# A nanobody against a Bacillota DUF1667 domain-containing protein

Target sequence: MKLTCIVCPLGCDIEIEEDDGKILNISGYNCPRGKLFAQTEFFNPQRMVTTIVSLDGADHPYLPVISDGEVPKKKLKHCIELLKTTRVQAPVTMGDIVLENILDTGINIIAAKTATLEK

Starting nanobody: QVQLQESGGGLVQAGGSLRLSCAASGSISSLLIMGWYRQAPGKQRELVAHSTSNGTTKYADSVKGRFTISRDNAKNTVYLQMNSLKPEDTAVYYCNAKSLDGYDDLYQYWGQGTQVTVSS

The two are predicted to dock like this:
């Protein structure tokens, strides 16, 4: 896992060696606050959601979607499972909200591509 | 590749205003989300505001009502108007842009950061 530390002006490139949810080593920091920053990012990880949803009315059956912010990693699997059962009707424009406030995260899922209506 | 060019930071007295700009260039046709994050000394980076390509905006609670994000799609430029500035707004402000290629190729781009300092 690689991070850019922004706790101080140096902008250190931090590398976290990890195995199965444990930190094995943290390197590249130049101050104790850089180490703490890396530990915090590792234990409370956040992720963008990227996946597909079912698409009706277009010449292809799936629409790529992305979250408009990060969700806790622990919710990522549930977000993806919910989106597997989500359907979108063409036409849809890139950036349109597909699902609002996914799993009470305050994060919306938006269309990553425009899809036009076939016919 | 996308390059982000930030401008507009500086020193201002409390109650004052600044306007940040971030112009995107390069392979910009698929930029979905543009906005600003900030990081104060000793704190984690936080979202300040962002705008999606379809015009939806989101703000951190701490800046709501004082900051306004806007986007000029013709210039691929996003602006942050910061009014009623407080010493607590002192931070390095970073422009961020996101795009998705294919199903799961998320790309993020960051500006170099611009310092905003609010004196009391």
């Amino acid at each position: 896992m690689k991070l850019t530390c922004i706790v101080c002006p140096l902008g250190c490139d931090i590398e976290i060696e990890e195995d199965d949810g444990k930190i094995l080593n943290i390197s590249g920091y130049n101050c104790p606050r850089g180490k703490l920053f890396a530990q915090t990012e590792f234990f409370n990880p956040q992720r963008m959601v990227t996946t597909i949803v079912s698409l009706d009315g277009a010449d292809h059956p799936y629409l790529p979607v992305i979250s408009d912010g990060e969700v806790p990693k622990k919710k990522l699997k549930h977000c993806i499972e919910l989106l597997k059962t989500t359907r979108v009707q063409a036409p849809v424009t890139m950036g349109d909200i597909v699902l609002e406030n996914i799993l009470d995260t305050g994060i919306n899922i938006i269309a990553a591509k425009t899809a036009t209506l076939e016919k | 590749q996308v390059q982000l060019q930030e401008s507009g930071g500086g020193l201002v007295q409390a109650g004052g205003s600044l306007r940040l700009s971030c112009a995107a260039s390069g392979s910009i046709s698929s930029l979905l989300i543009m906005g600003w994050y900030r990081q104060a000394p000793g704190k984690q980076r936080e979202l300040v505001a962002h705008s999606t390509s379809n015009g939806t905006t989101k703000y951190a609670d701490s800046v709501k009502g004082r900051f306004t994000i806007s986007r000029d799609n013709a210039k691929n430029t996003v602006y942050l108007q910061m009014n009623s500035l407080k010493p607590e707004d002192t931070a390095v402000y970073y422009c961020n842009a996101k795009s998705l290629d294919g199903y799961d190729d998320l790309y993020q781009y960051w500006g170099q950061g611009t310092q905003v300092t609010v004196s009391s």

The site on this DUF1667 protein is largely hydrophobic. Target Ile66, Met94, Ile110 and Ala112 meet the nanobody's first binding loop, CDR1, while target Met48, Thr50, Ile52 and Pro64 meet CDR3. CDR2 supplies hydrogen bonds to target Asp68, Met94 and Asp96.

All structures and binding effects here are computed, not measured. Numbering is sequential along each chain, not by antibody convention. Every substitution is in the binder, and each round starts from the baseline, the best design so far.

## The hydrophobic patch and its rim

Round 1 pairs asparagine 54 to histidine with leucine 100 to glutamine. The predicted consequence for complex formation: a loss. In CDR2, Asn54 lies against target Gly95 and hydrogen-bonds to target Asp96; in CDR3, Leu100 covers target Thr50 and Ala112. The variant cannot be placed reliably. A disrupted hydrogen bond or a polar amide on a nonpolar surface could each be responsible.

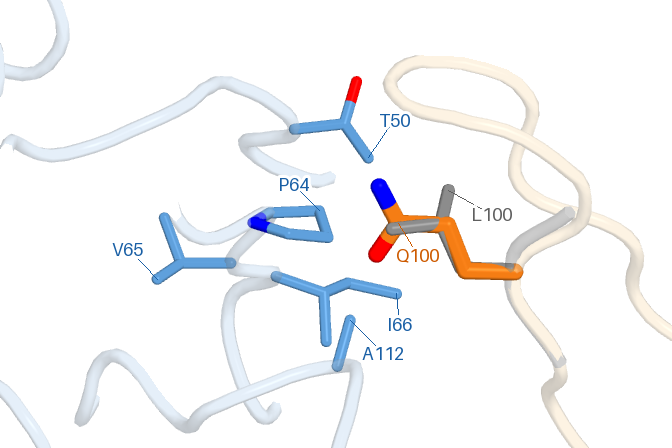
Leucine 100 (gray) to glutamine (orange), overlaid on the earlier pose, with target Thr50, Pro64, Ile66 and Ala112 in blue. Dashes in these pictures mark polar contacts in a single prediction; the description keeps to bonds found in a majority of the models.

In round 2, the leucine 32 to phenylalanine variant is expected to bind more weakly than the baseline. Leu32 of CDR1 nestles among target Ile66, Met94 and Ala112. With phenylalanine, no dependable binding geometry emerges, suggesting that the ring fits poorly despite being hydrophobic.

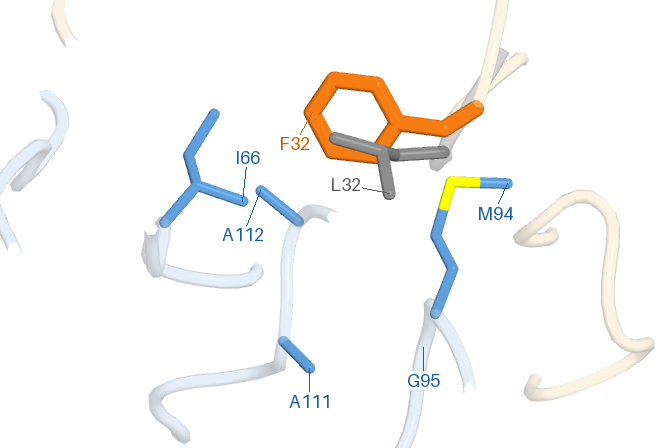
Leucine 32 to phenylalanine, with target Ile66, Met94 and Ala112.

Think of round 3, serine 30 to asparagine, as neutral for predicted binding. This CDR1 serine has no lasting contact, and the longer asparagine only grazes target Met94. Serine stays.

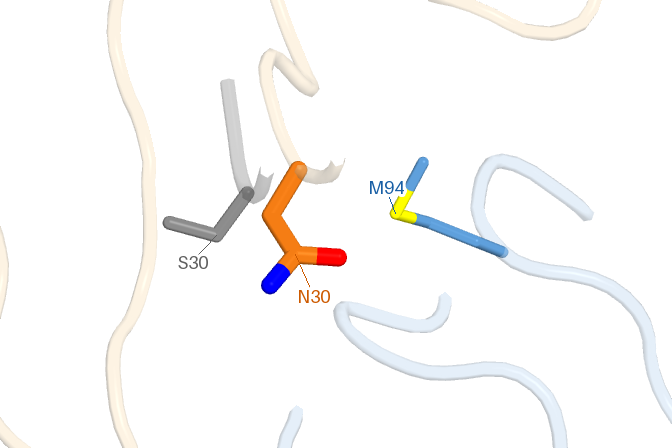
Serine 30 to asparagine, with target Met94.

Round 4, tyrosine 103 to tryptophan, and its computed effect on binding: no real difference. Tyr103 of CDR3 rests on target Ile52 and Pro64. The larger ring keeps both and reaches target Tyr62, but the added contact brings no evident benefit, so tyrosine stays.

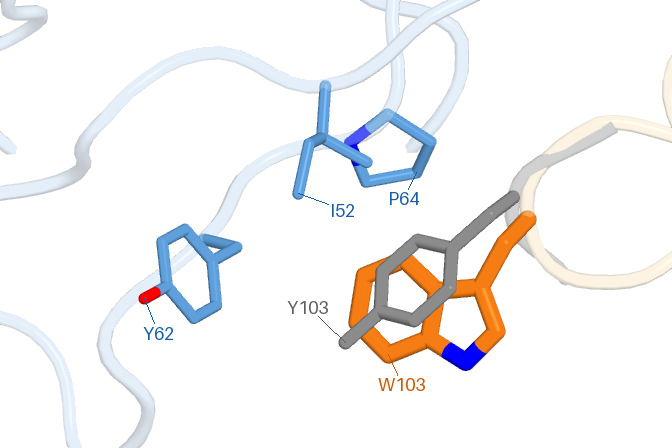
Tyrosine 103 to tryptophan, with target Ile52, Tyr62 and Pro64.

The threonine 56 to alanine variant of round 5 is predicted to bind on par with the baseline. Shortening this CDR2 side chain removes a faint touch on target Ile97, while binder Lys58 gains a salt bridge to target Asp68. The baseline is unchanged.

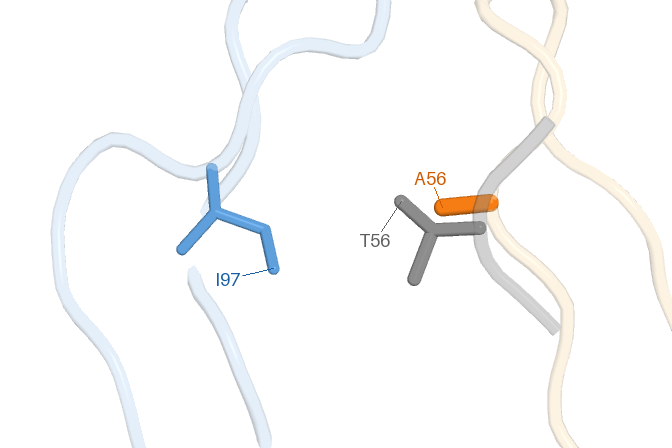
Threonine 56 to alanine, with target Ile97.

Round 6, tyrosine 103 to phenylalanine, reads as neutral for modelled binding and is not kept. Either ring lies against target Ile52 and Pro64, so the hydroxyl appears dispensable.

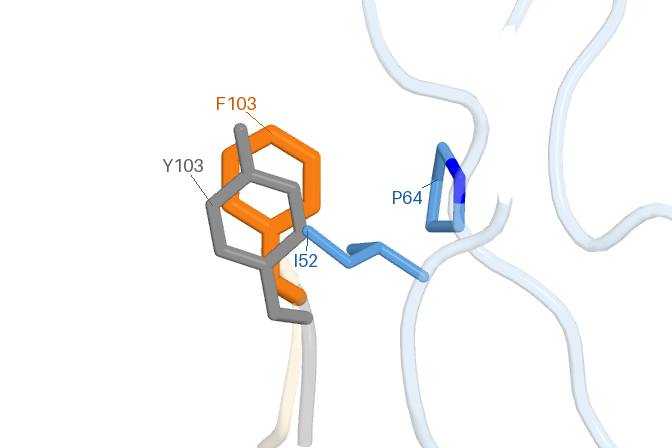
Tyrosine 103 to phenylalanine, with target Ile52 and Pro64.

Round 7 combines isoleucine 33 to leucine with tyrosine 103 to valine. The predicted result: essentially no change. In CDR1, Leu33 preserves the contact with target Ile110, while Val103 keeps target Ile52 and trades target Pro64 for Thr51. The nanobody shifts, moving its Thr52 from target Ile110 to Gly95 and bringing its Lys58 against target Asp68. Neither substitution is kept.

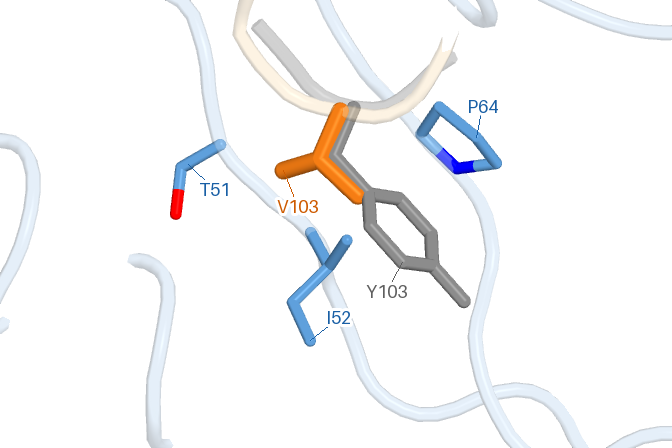
Tyrosine 103 to valine, with target Thr51, Ile52 and Pro64.

With serine 29 to threonine and tyrosine 103 to methionine, round 8 is expected to roughly match the baseline. Position 29 in CDR1 loses its glancing contact with target Met94. Flexible Met103 covers target Ile52 and Pro64 as the ring does, suggesting that aromaticity is optional. Binder Lys58 again pairs with target Asp68, and the baseline stands.

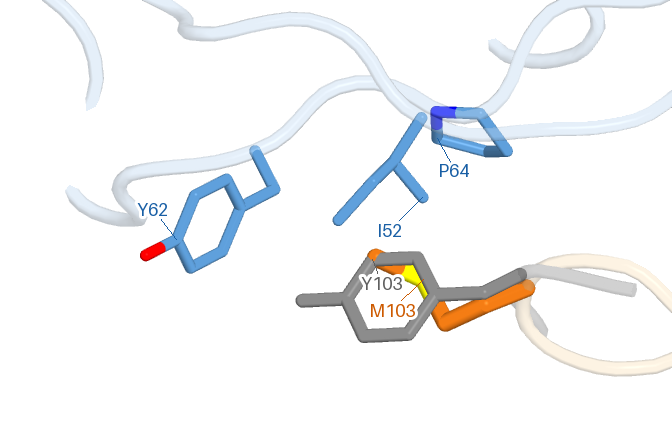
Tyrosine 103 to methionine, with target Ile52, Tyr62 and Pro64.

Think of round 9, leucine 100 to isoleucine, as neutral for predicted binding. The isomer retains target Thr50 and Ala112 and adds target Ile66. Similar size and hydrophobicity probably make the two interchangeable. Leucine stays.

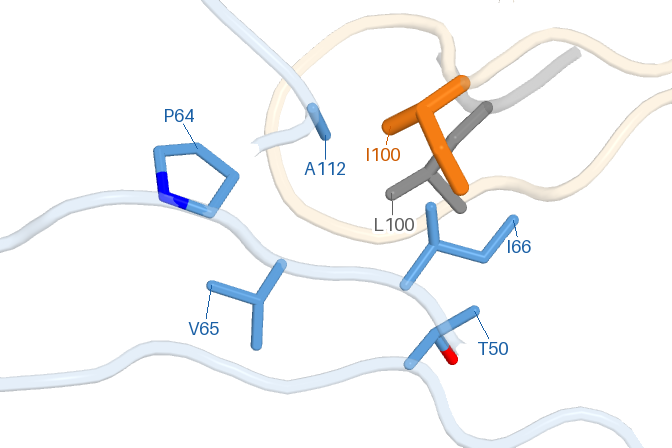
Leucine 100 to isoleucine, with target Thr50, Ile66 and Ala112.

## Around target Ile66 and Pro64

Round 10, leucine 32 to histidine, and its modelled consequence for the complex: a loss. Leucine's fit among target Ile66, Met94 and Ala112 gives way to an uncertain placement of the nanobody. Histidine is more polar than phenylalanine, yet both fare poorly, which points to ring shape as a shared problem.

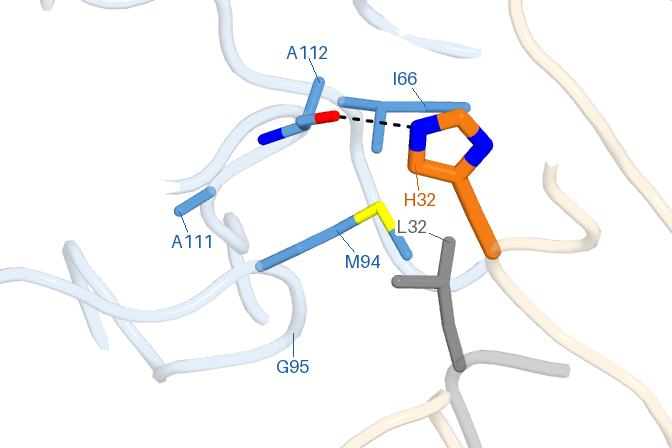
Leucine 32 to histidine, with target Ile66, Met94 and Ala112.

In round 11, the variant with leucine 32 to isoleucine and leucine 106 to tyrosine is predicted to bind more strongly than the baseline. Ile32 keeps target Ile66, Met94 and Ala112 and also reaches target Ile110. In CDR3, Tyr106 extends leucine's contact with target Met48 across target Thr50 and Ile66. Binder Lys58 forms its salt bridge to target Asp68, though that also appears in neutral rounds. Fuller coverage of the hydrophobic surface plausibly helps, but neither substitution can be credited alone. Both enter the baseline.

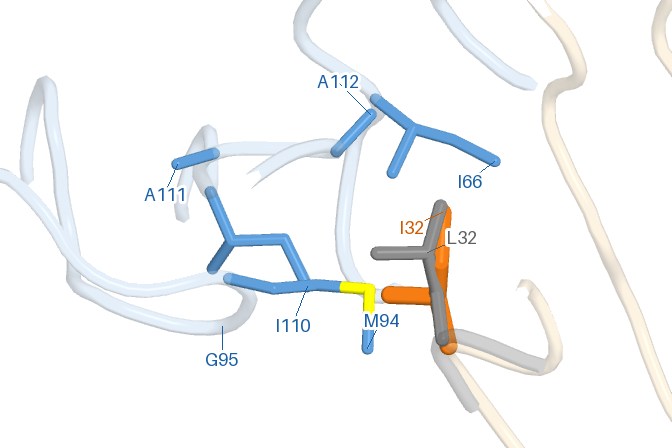
Leucine 32 to isoleucine, with target Ile66, Met94, Ile110 and Ala112.

Round 12, tyrosine 103 to glycine, amounts to a downgrade in predicted binding. Tyr103 now contacts target Ile52, Tyr62 and Pro64, and glycine holds none of them. Unlike the tolerated replacements, it offers no hydrophobic side chain and may also loosen the loop.

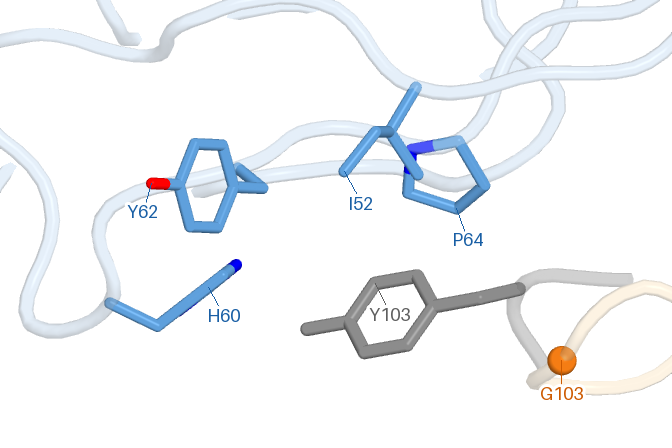
Tyrosine 103 to glycine, with target Ile52, His60, Tyr62 and Pro64.

## The polar contacts of CDR2

Round 13, asparagine 54 to phenylalanine, and its predicted effect on complex formation: a large loss. Asn54 sits against target Gly95 and hydrogen-bonds to target Asp96, whereas the variant finds no convincing pose. Phenylalanine cannot make that bond and may crowd the target loop, as histidine might in round 1.

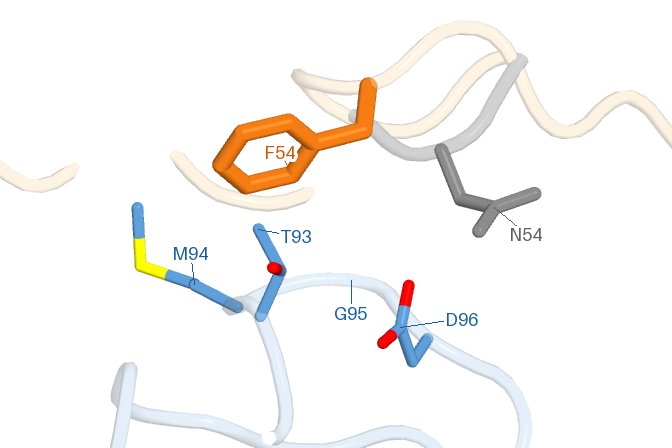
Asparagine 54 to phenylalanine, with target Thr93, Met94, Gly95 and Asp96.

The round 14 variant, leucine 31 to tryptophan plus lysine 58 to threonine, is expected to bind far more weakly than the baseline. Leu31 of CDR1 only brushes target Met94, while Lys58 pairs with target Asp68 and hydrogen-bonds to the backbone of target Gly106. The variant's placement is unreliable. Short, uncharged threonine cannot replace the salt bridge, but tryptophan's bulk could also be to blame.

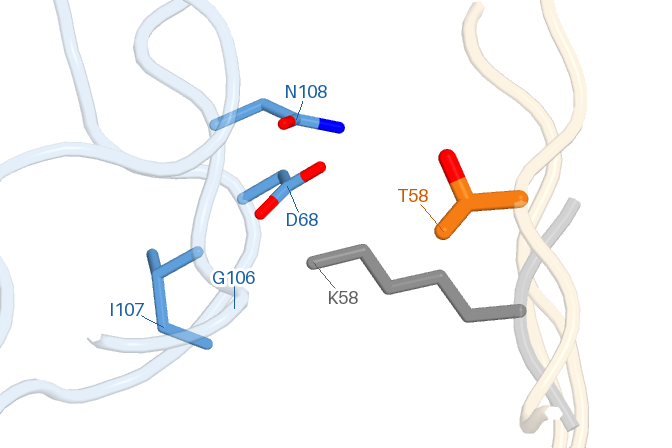
Lysine 58 to threonine, with target Asp68, Gly106, Ile107 and Asn108.

## CDR3 and the neighbouring loops

Think of round 15, glycine 102 to glutamate, as an upgrade to predicted binding. Gly102 of CDR3 skims target Pro64, and Glu102 has no stable target partner, so direct contacts do not explain the gain. Elsewhere, binder Asp104 gains a salt bridge to target Lys113, and binder Ser30 settles against target Met94. Binder Leu100 leaves target Thr50, and binder Tyr103 leaves target Ile52 and Pro64. Replacing a flexible glycine may favor a different loop shape. Glu102 is carried forward.

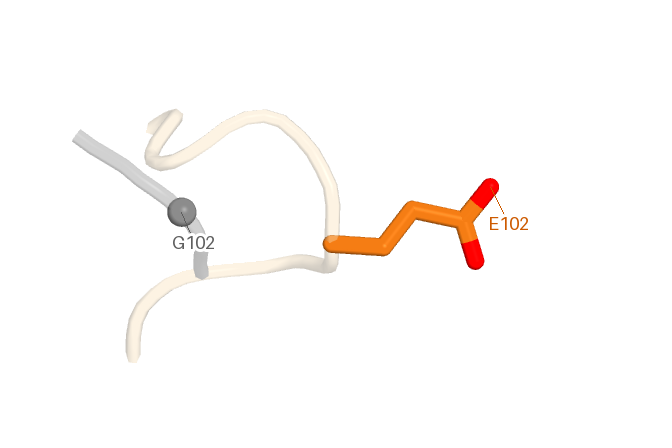
Glycine 102 to glutamate, with the old binder overlaid on the new pose and no target residue near enough to draw.

Round 16 revisits threonine 56 to alanine. Its computed consequence for binding: a gain. Where threonine only grazes target Ile97, alanine now packs against it. Binder Gln44 meets target Leu36, binder His50 hydrogen-bonds to target Asp68, and binder Thr52 contacts target Ile110. The smaller side chain may let CDR2 sit closer. Since the same substitution is neutral in round 5, its benefit seems to depend on the intervening changes. Ala56 joins the baseline.

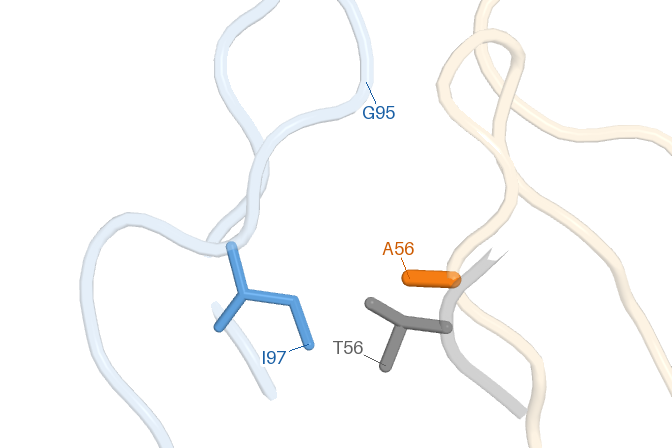
Threonine 56 to alanine, with target Gly95 and Ile97.

In round 17, the leucine 100 to phenylalanine variant is predicted to bind far more weakly than the baseline. The ring keeps target Ile66 and Ala112 and adds target Thr50 and Pro64, but the nanobody shifts. Binder Ile33 loses target Asp68, binder Gln44 loses target Leu36, and the hydrogen bond from binder His50 moves to the backbone of target Asp68. New packing of binder Ile32 on target Ile110 and binder Lys58 on target Asp68 does not compensate. The extra bulk probably levers the interface out of register.

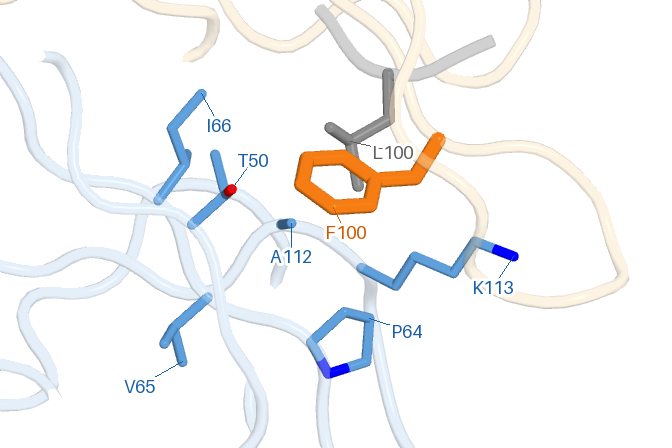
Leucine 100 to phenylalanine, with target Thr50, Pro64, Ile66 and Ala112.

Take round 18, serine 30 to asparagine with serine 99 to threonine, as neutral for modelled binding. Either residue at position 30 lies against target Met94, and neither at CDR3 position 99 engages the target steadily. Both serines stay.

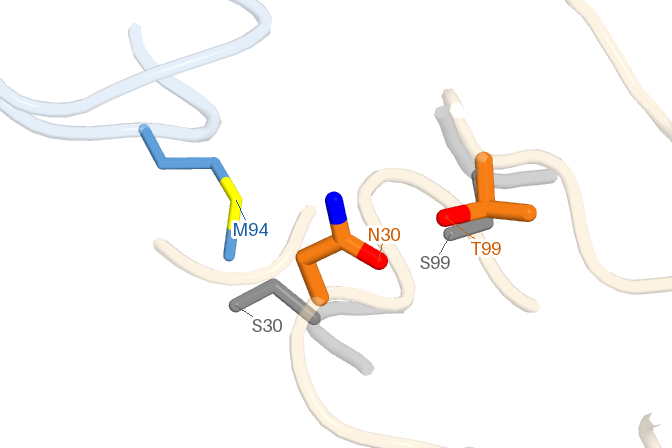
Serine 30 to asparagine and serine 99 to threonine, with target Met94.

## The whole interface

The best design carries leucine 32 to isoleucine, threonine 56 to alanine, glycine 102 to glutamate and leucine 106 to tyrosine. Its interface is modelled with confidence, and its predicted binding is far better than the starting nanobody's.

Final sequence: QVQLQESGGGLVQAGGSLRLSCAASGSISSLIIMGWYRQAPGKQRELVAHSTSNGATKYADSVKGRFTISRDNAKNTVYLQMNSLKPEDTAVYYCNAKSLDEYDDYYQYWGQGTQVTVSS

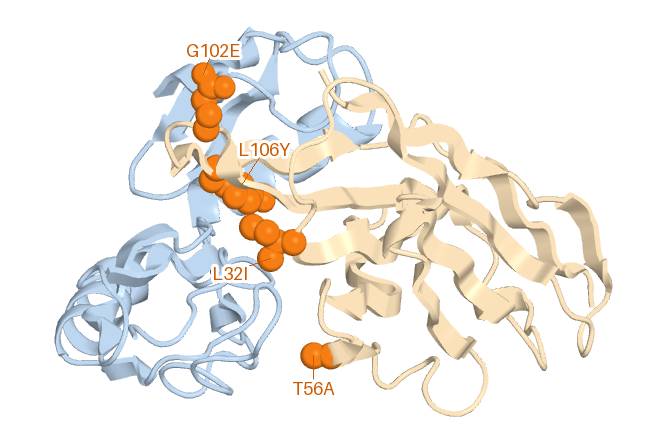
The final complex, with the target pale blue, the binder pale orange and side chains that differ from the start as orange spheres.

Against this target, the predictions favor branched aliphatic side chains at binder positions 32 and 100, over target Ile66 and Ala112. Ile32 is favored together with Tyr106, which covers target Met48 and Thr50. Around this core, they favor keeping the polar partners: Asn54 for target Asp96, His50 and Lys58 for target Asp68, and Asp104 for target Lys113. Of these, only Asn54 is tested alone.

Glutamate at binder position 102 appears to help indirectly, and a small alanine at 56 suits target Ile97 once the other substitutions are present. Position 103 accepts varied hydrophobic side chains in the starting design. The predictions argue against glycine there, rings at 32, phenylalanine at 54 or 100, and the pairs His54 with Gln100 and Trp31 with Thr58. Above all, they favor side chains that fill the hydrophobic patch without displacing the polar contacts around it.